A tryptophan sits on a strand of the Pseudomonas DUF2591 domain-containing protein, offering its broad indole ring to a binder. The site around it mixes valines and leucines with polar and charged residues.

Target sequence: MNSVELTFPIPQTREDTLDLMGVRTDNLEGEALAWAAGKAEGLDLFLEGPSGYLTNWRVFQRYSGQALVFTKRYNPHEDLSLAAPWVDSHGLAVQGPPNQVSKDVAVAGYRRNGLLNWSTGATAAIALCRALIRLKVGDIVQVPRLLLR

The starting design is a 67-residue minibinder that meets this site with two helices: MSEEQLIKELKTAKRNFKIKLKMLAFIVKQMGAGNPIVRKEGKMQAKHIKEEYEKSVKDIKEAFAKQ

Every structure here, and every gain, loss or tie, is a computational estimate rather than a measurement. Each round mutates the current lead, initially the starting design. Mutations are always in the binder, and target residues are marked as such.

## Round 1: Positions 16, 22 and 48

What does N16→I/K22→G/H48→E do?

Prediction: Predicted affinity falls sharply, and no reliable pose emerges. In the lead, N16 hydrogen-bonds to target T120, K22 touches target V101, and H48 meets target L115 and N117. Lost hydrogen bonds or a helix loosened by glycine could be responsible.

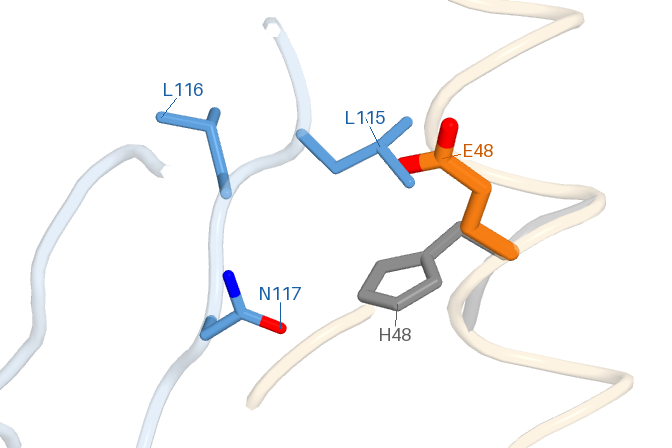
H48→E overlaid on the earlier pose near target L115, L116 and N117, with the old side chain gray, the new orange and target residues blue. Throughout, dashed lines are the polar contacts of just the one model drawn; the text goes by what most predictions agree on, which may be fewer bonds.

## Round 2: Positions 27, 44 and 60

How does I27→V/M44→H/I60→Q fare?

Prediction: It is computed to be strongly unfavorable. M44 rests on target L115, while I27 and I60 only graze target W118 and R24. The variant cannot be placed confidently, perhaps because all three mutations shed hydrophobic surface.

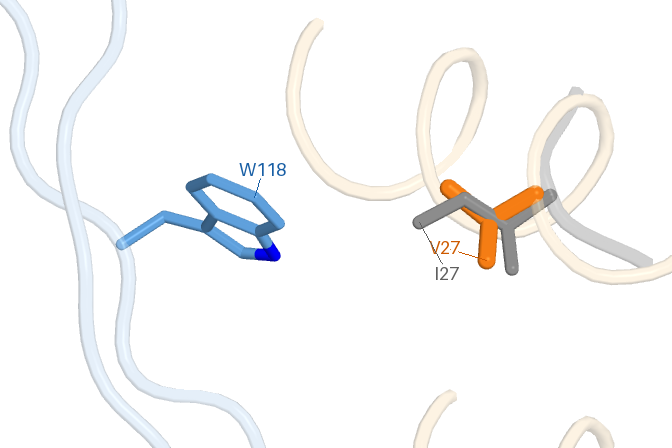
I27→V overlaid on the earlier pose beside target W118.

## Round 3: Position 19

What about I19→S alone?

Prediction: This is expected to be a much weaker binder, with no dependable pose. I19, on helix 1, lies against target V105, and small, polar serine probably cannot replace that hydrophobic contact.

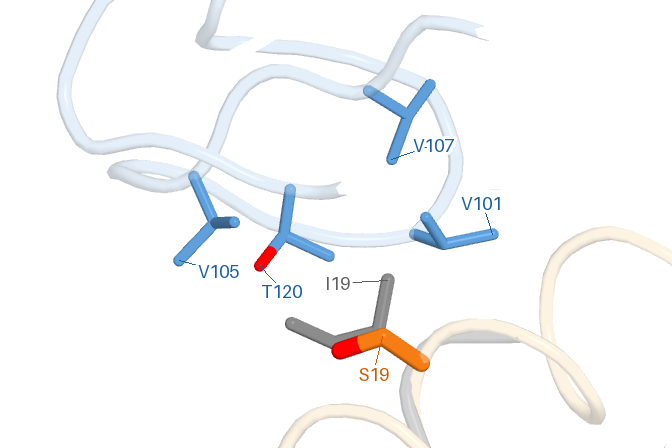
I19→S overlaid on the earlier pose among target V101, V105, V107 and T120.

## Round 4: Positions 26, 41 and 52

Which way does F26→Y/E41→A/E52→I go?

Prediction: The predicted effect is strongly negative, and the pose becomes uncertain. F26 contacts target Q100, while E41 and E52 form salt bridges with target R111 and R134. Removing both charges is a plausible cause, though the tyrosine may contribute.

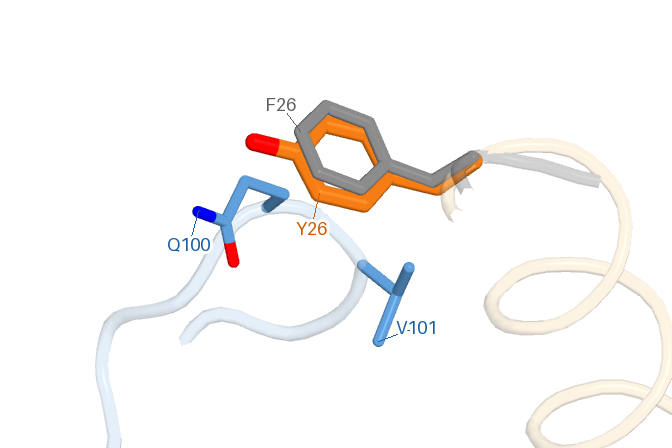
F26→Y overlaid on the earlier pose near target Q100 and V101.

## Round 5: Positions 22 and 45

What follows from K22→L/Q45→S?

Prediction: Predicted affinity falls steeply, leaving no convincing pose. Q45, on helix 2, hydrogen-bonds to the backbone of target G114 and L116. Serine may be too short to reach, but the leucine facing target V101 cannot be cleared of blame.

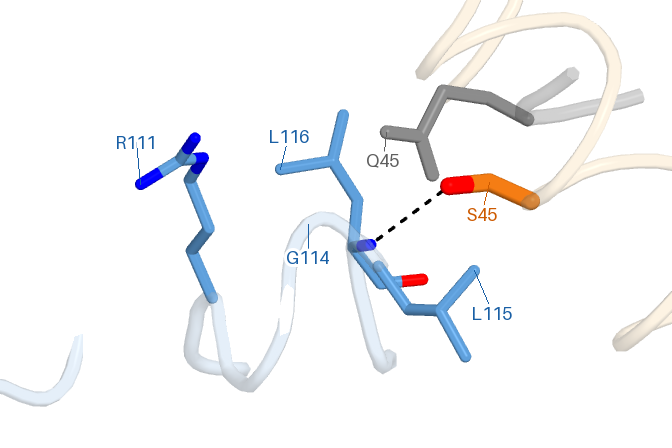
Q45→S with target R111, G114, L115 and L116.

## Round 6: Positions 8, 44 and 56

And K8→D/M44→R/S56→R?

Prediction: The trio is expected to reduce affinity greatly, and its placement is unreliable. In the lead, K8 brushes target E29, M44 meets target L115, and S56 hydrogen-bonds to target R24. Both D8 and R56 would face like charges, suggesting repulsion.

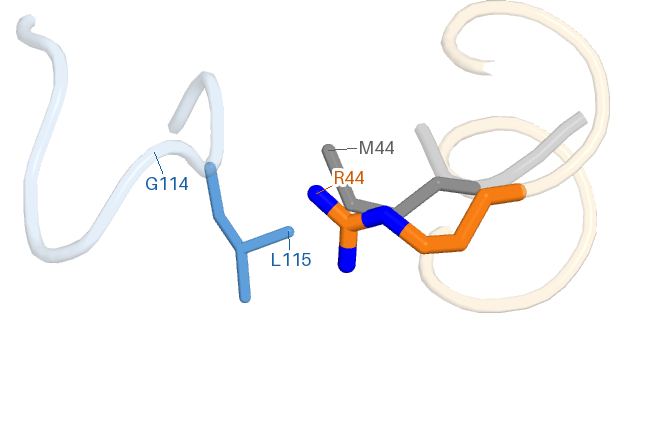
M44→R overlaid on the earlier pose near target G114 and L115.

## Round 7: Position 56

What does S56→L do by itself?

Prediction: It is computed to be highly unfavorable, with no settled pose. Leucine cannot make serine's hydrogen bond to target R24, and its bulk may crowd the arginine.

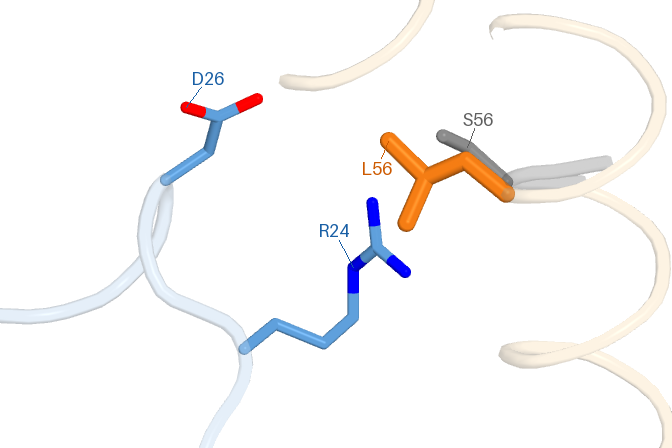
S56→L overlaid on the earlier pose near target R24 and D26.

## Round 8: Position 20

Does K20→Q help or hurt?

Prediction: Predicted affinity falls a long way, and the pose is unresolved. K20 lies along target W118 and hydrogen-bonds to its backbone. These contacts apparently outweigh any repulsion from nearby target R134.

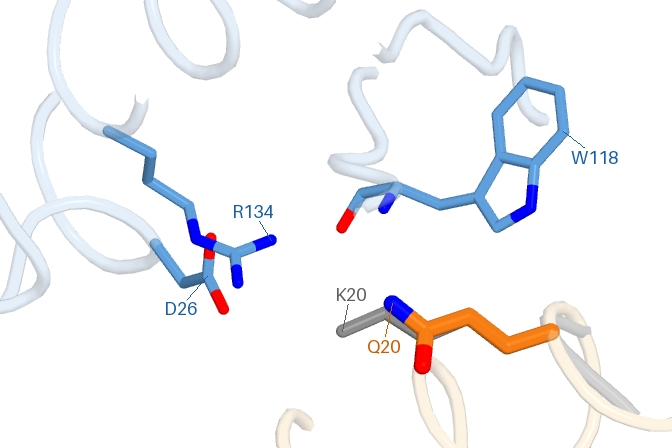
K20→Q overlaid on the earlier pose with target D26, W118 and R134.

## Round 9: Position 16

How does N16→S compare?

Prediction: The predicted effect is negative. Asparagine both presses against target T120 and hydrogen-bonds to it, whereas serine scarcely reaches it, presumably for lack of length. The starting design is still the current lead.

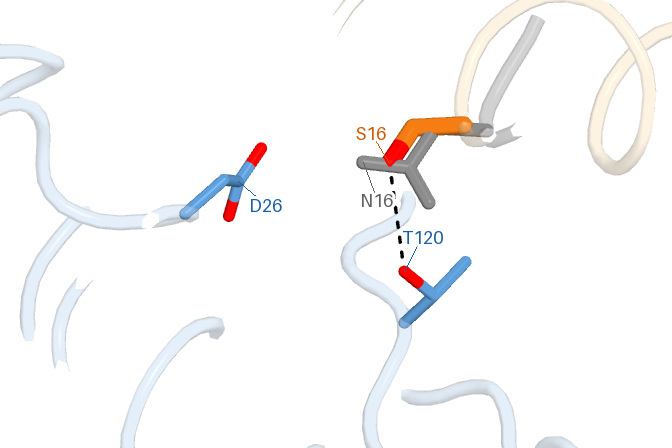
N16→S with target D26 and T120.

## Round 10: Position 45

What happens with Q45→N?

Prediction: Predicted affinity rises, making this the current lead. Like glutamine, asparagine contacts target L115 and L116 and hydrogen-bonds to the backbone of target G114 and L116. The unchanged contacts do not explain the gain, though a shorter amide may cost less to immobilize.

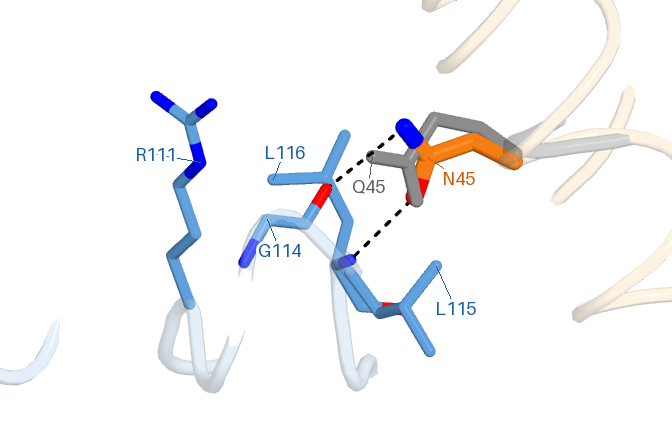
Q45→N with target R111, G114, L115 and L116.

## Round 11: Positions 23 and 26

Where does M23→L/F26→W take the design?

Prediction: The pair is expected to enhance affinity and is carried forward. L23 keeps methionine's contacts with target V101, V107 and W118, and W26 stays against target Q100. Binder L24 now reaches target W118 too, suggesting a snugger fit, though neither mutation can be credited alone.

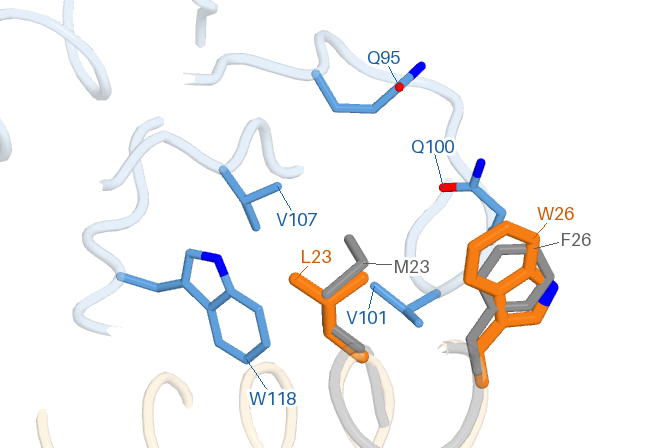
M23→L/F26→W with target Q95, Q100, V101, V107 and W118.

## Round 12: Positions 22, 27 and 45

What of K22→I/I27→L/N45→T?

Prediction: Predicted affinity holds about level, so the lead stays. The pose shifts, with L27 reaching target G109 and L116 as well as W118, and I22 still meeting target V101. T45 keeps the backbone hydrogen bond to target L116 but loses asparagine's packing, and hydrogen bonds to target N27 and T120 disappear. Gains and losses seem to cancel.

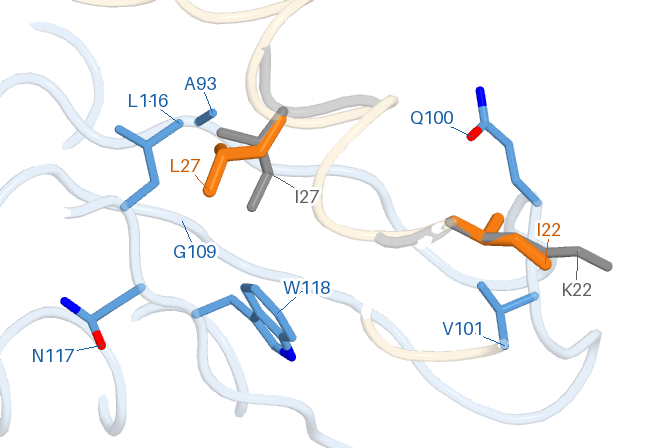
I27→L/K22→I near target V101, G109, L116 and W118, with the old binder overlaid on the new pose.

## Round 13: Positions 6 and 44

How does L6→F/M44→A turn out?

Prediction: The computed effect is roughly neutral, and neither mutation is kept. Position 6 has no lasting target contact either way. Alanine gives up most of the contact with target L115, so methionine's packing appears dispensable.

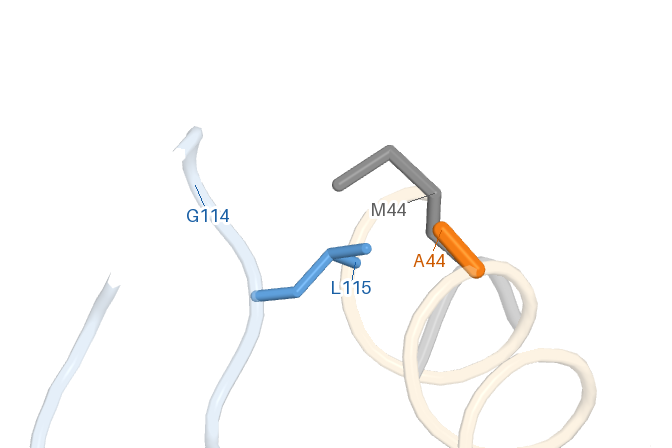
M44→A with target G114 and L115.

## Round 14: Positions 9, 12 and 27

What comes of E9→S/T12→I/I27→M?

Prediction: This is expected to be a stronger binder and becomes the current lead. S9 preserves the hydrogen bond to target N27. I12 settles against target D26 and N27, where threonine made only a glancing contact, and position 27 trades target W118 for L116. Binder N16 gains a hydrogen bond to target D26, although D59 loses a salt bridge with target R24. Helix 1 may be better seated overall.

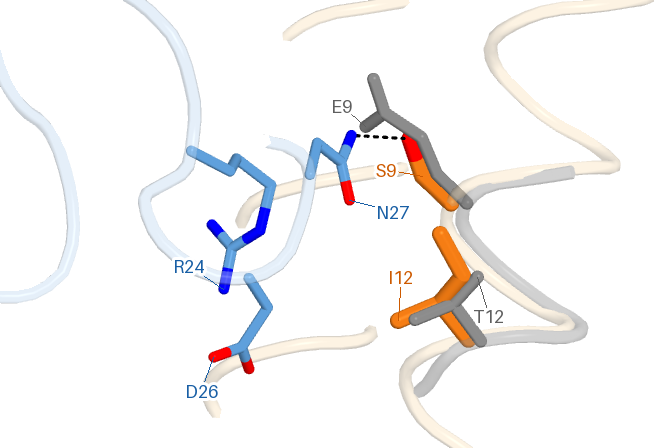
E9→S/T12→I with target R24, D26 and N27.

## Round 15: Position 12

What does I12→S change?

Prediction: It is computed to be unfavorable. Serine loses touch with target D26 and N27, and binder K8, S9 and N16 lose polar links to target E29, N27 and D26, respectively. Isoleucine's packing probably steadies its neighbors.

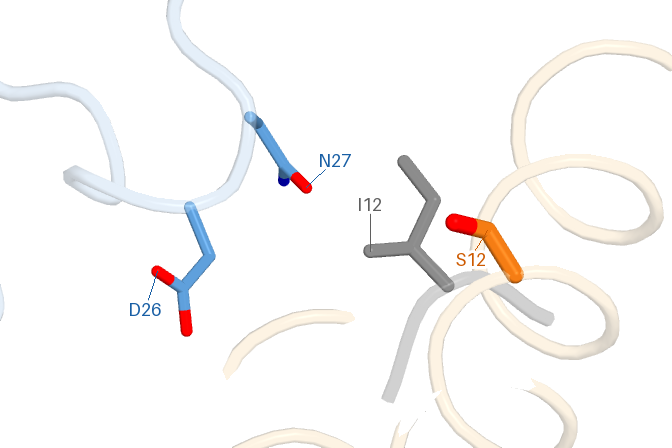
I12→S with target D26 and N27.

## Round 16: Positions 12, 56 and 59

How about I12→Y/S56→T/D59→A?

Prediction: Predicted affinity falls markedly, and the binder adopts a different pose. Position 12 leaves target D26 and N27 to graze target S51, while positions 56 and 59 leave target R24. Added bulk at 12 or 56 may obstruct the earlier fit.

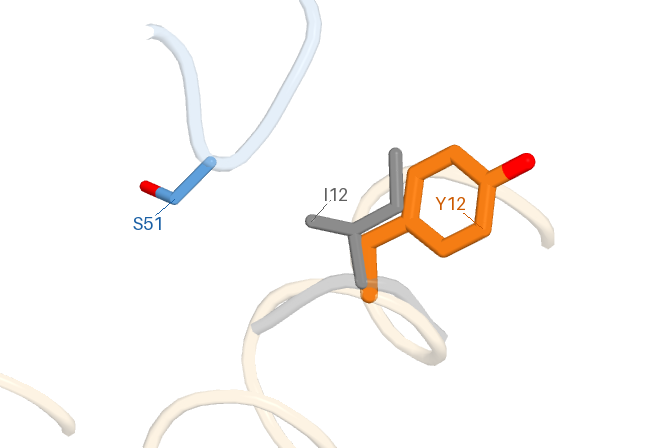
I12→Y near target S51, with the old binder overlaid on the new pose.

## Round 17: Position 16

Which way does N16→L go?

Prediction: It is expected to reduce affinity severely, and no trustworthy pose remains. Leucine is close to asparagine in size but cannot make its hydrogen bonds to target D26 and T120. Together with the serine result, this suggests that both polarity and reach matter.

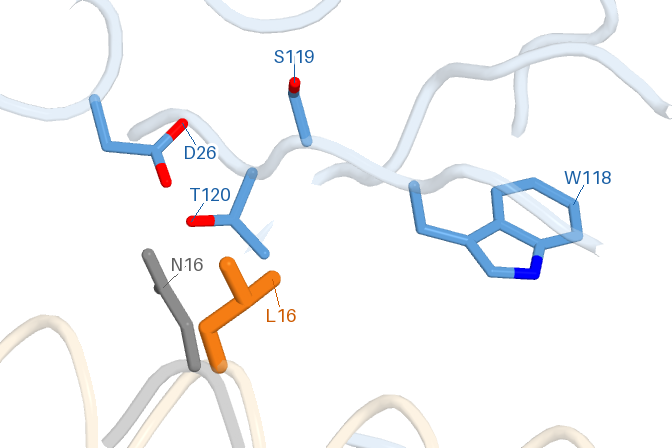
N16→L with target D26, W118, S119 and T120.

## Round 18: Positions 20, 23 and 45

What results from K20→W/L23→S/N45→W?

Prediction: The predicted effect is large and negative, with the pose left in doubt. K20 and L23 both contact target W118, and N45 hydrogen-bonds to the backbone of target L116. Two tryptophans may crowd this strand while serine strips away hydrophobic packing.

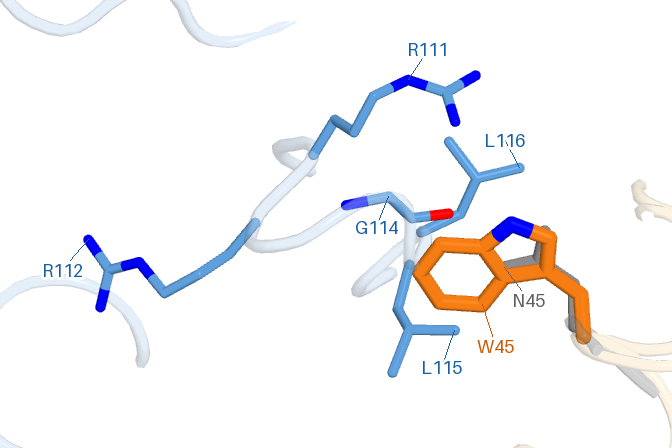
N45→W overlaid on the earlier pose near target R111, G114, L115 and L116.

## Round 19: Positions 22, 52 and 59

How does K22→A/E52→H/D59→E fare?

Prediction: It is computed to be favorable and takes the lead. A22 still touches target V101. H52 exchanges the salt bridge with target R134 for packing against it and a hydrogen bond to target D139. The longer E59 forms a salt bridge with target R24, despite the like charge of target D139 nearby. Binder K55 pairs with that aspartate, and binder M27 and I49 gain contact with target W118. The benefit may be shared among these changes.

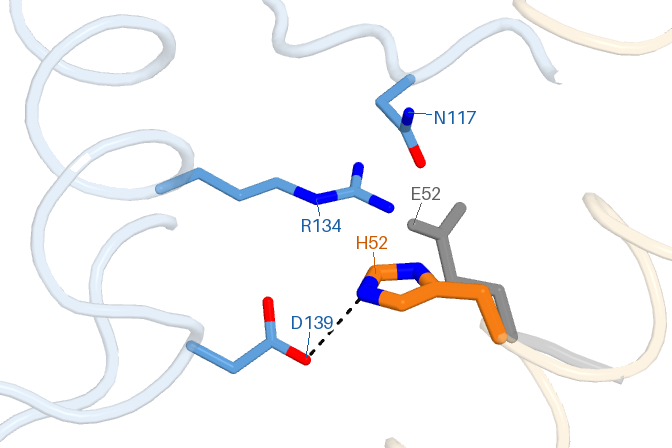
E52→H with target N117, R134 and D139.

## What the predictions favor

The best design carries E9→S/T12→I/K22→A/M23→L/F26→W/I27→M/Q45→N/E52→H/D59→E. It has a confidently modelled interface and is expected to be a much stronger binder than the start.

Final sequence: MSEEQLIKSLKIAKRNFKIKLALLAWMVKQMGAGNPIVRKEGKMNAKHIKEHYEKSVKEIKEAFAKQ

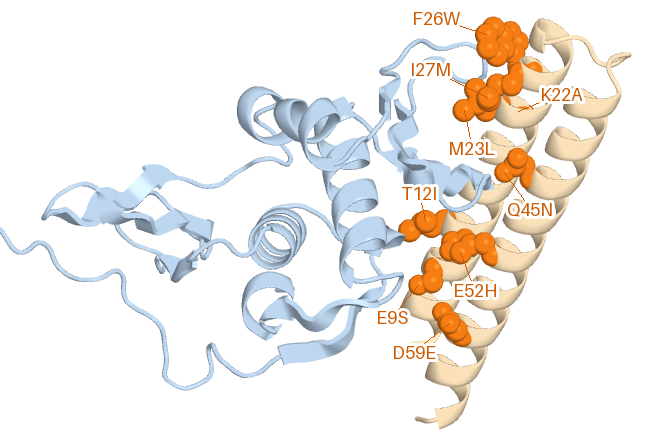
The final complex, with the target pale blue, the binder pale orange and side chains that differ from the start as orange spheres.

The predictions favor hydrophobic cover for target W118 and the nearby valines, supplied by binder I19, L23, L24, M27 and I49, with an aromatic ring at 26 against target Q100. Around this core they favor isoleucine at 12 and well-sized hydrogen-bonding side chains: asparagine at 16 and 45, lysine at 20 and serine at 56. Binder H52, K55 and E59 complement the charged patch of target R134, D139 and R24, while binder positions 22 and 44 tolerate alanine.

Single mutations argue against serine at 12, 16 or 19, leucine at 16 or 56, and glutamine at 20. Combined mutations suggest, less certainly, avoiding bulky rings at 12, 20 and 45 and new like charges opposite target R24 and E29.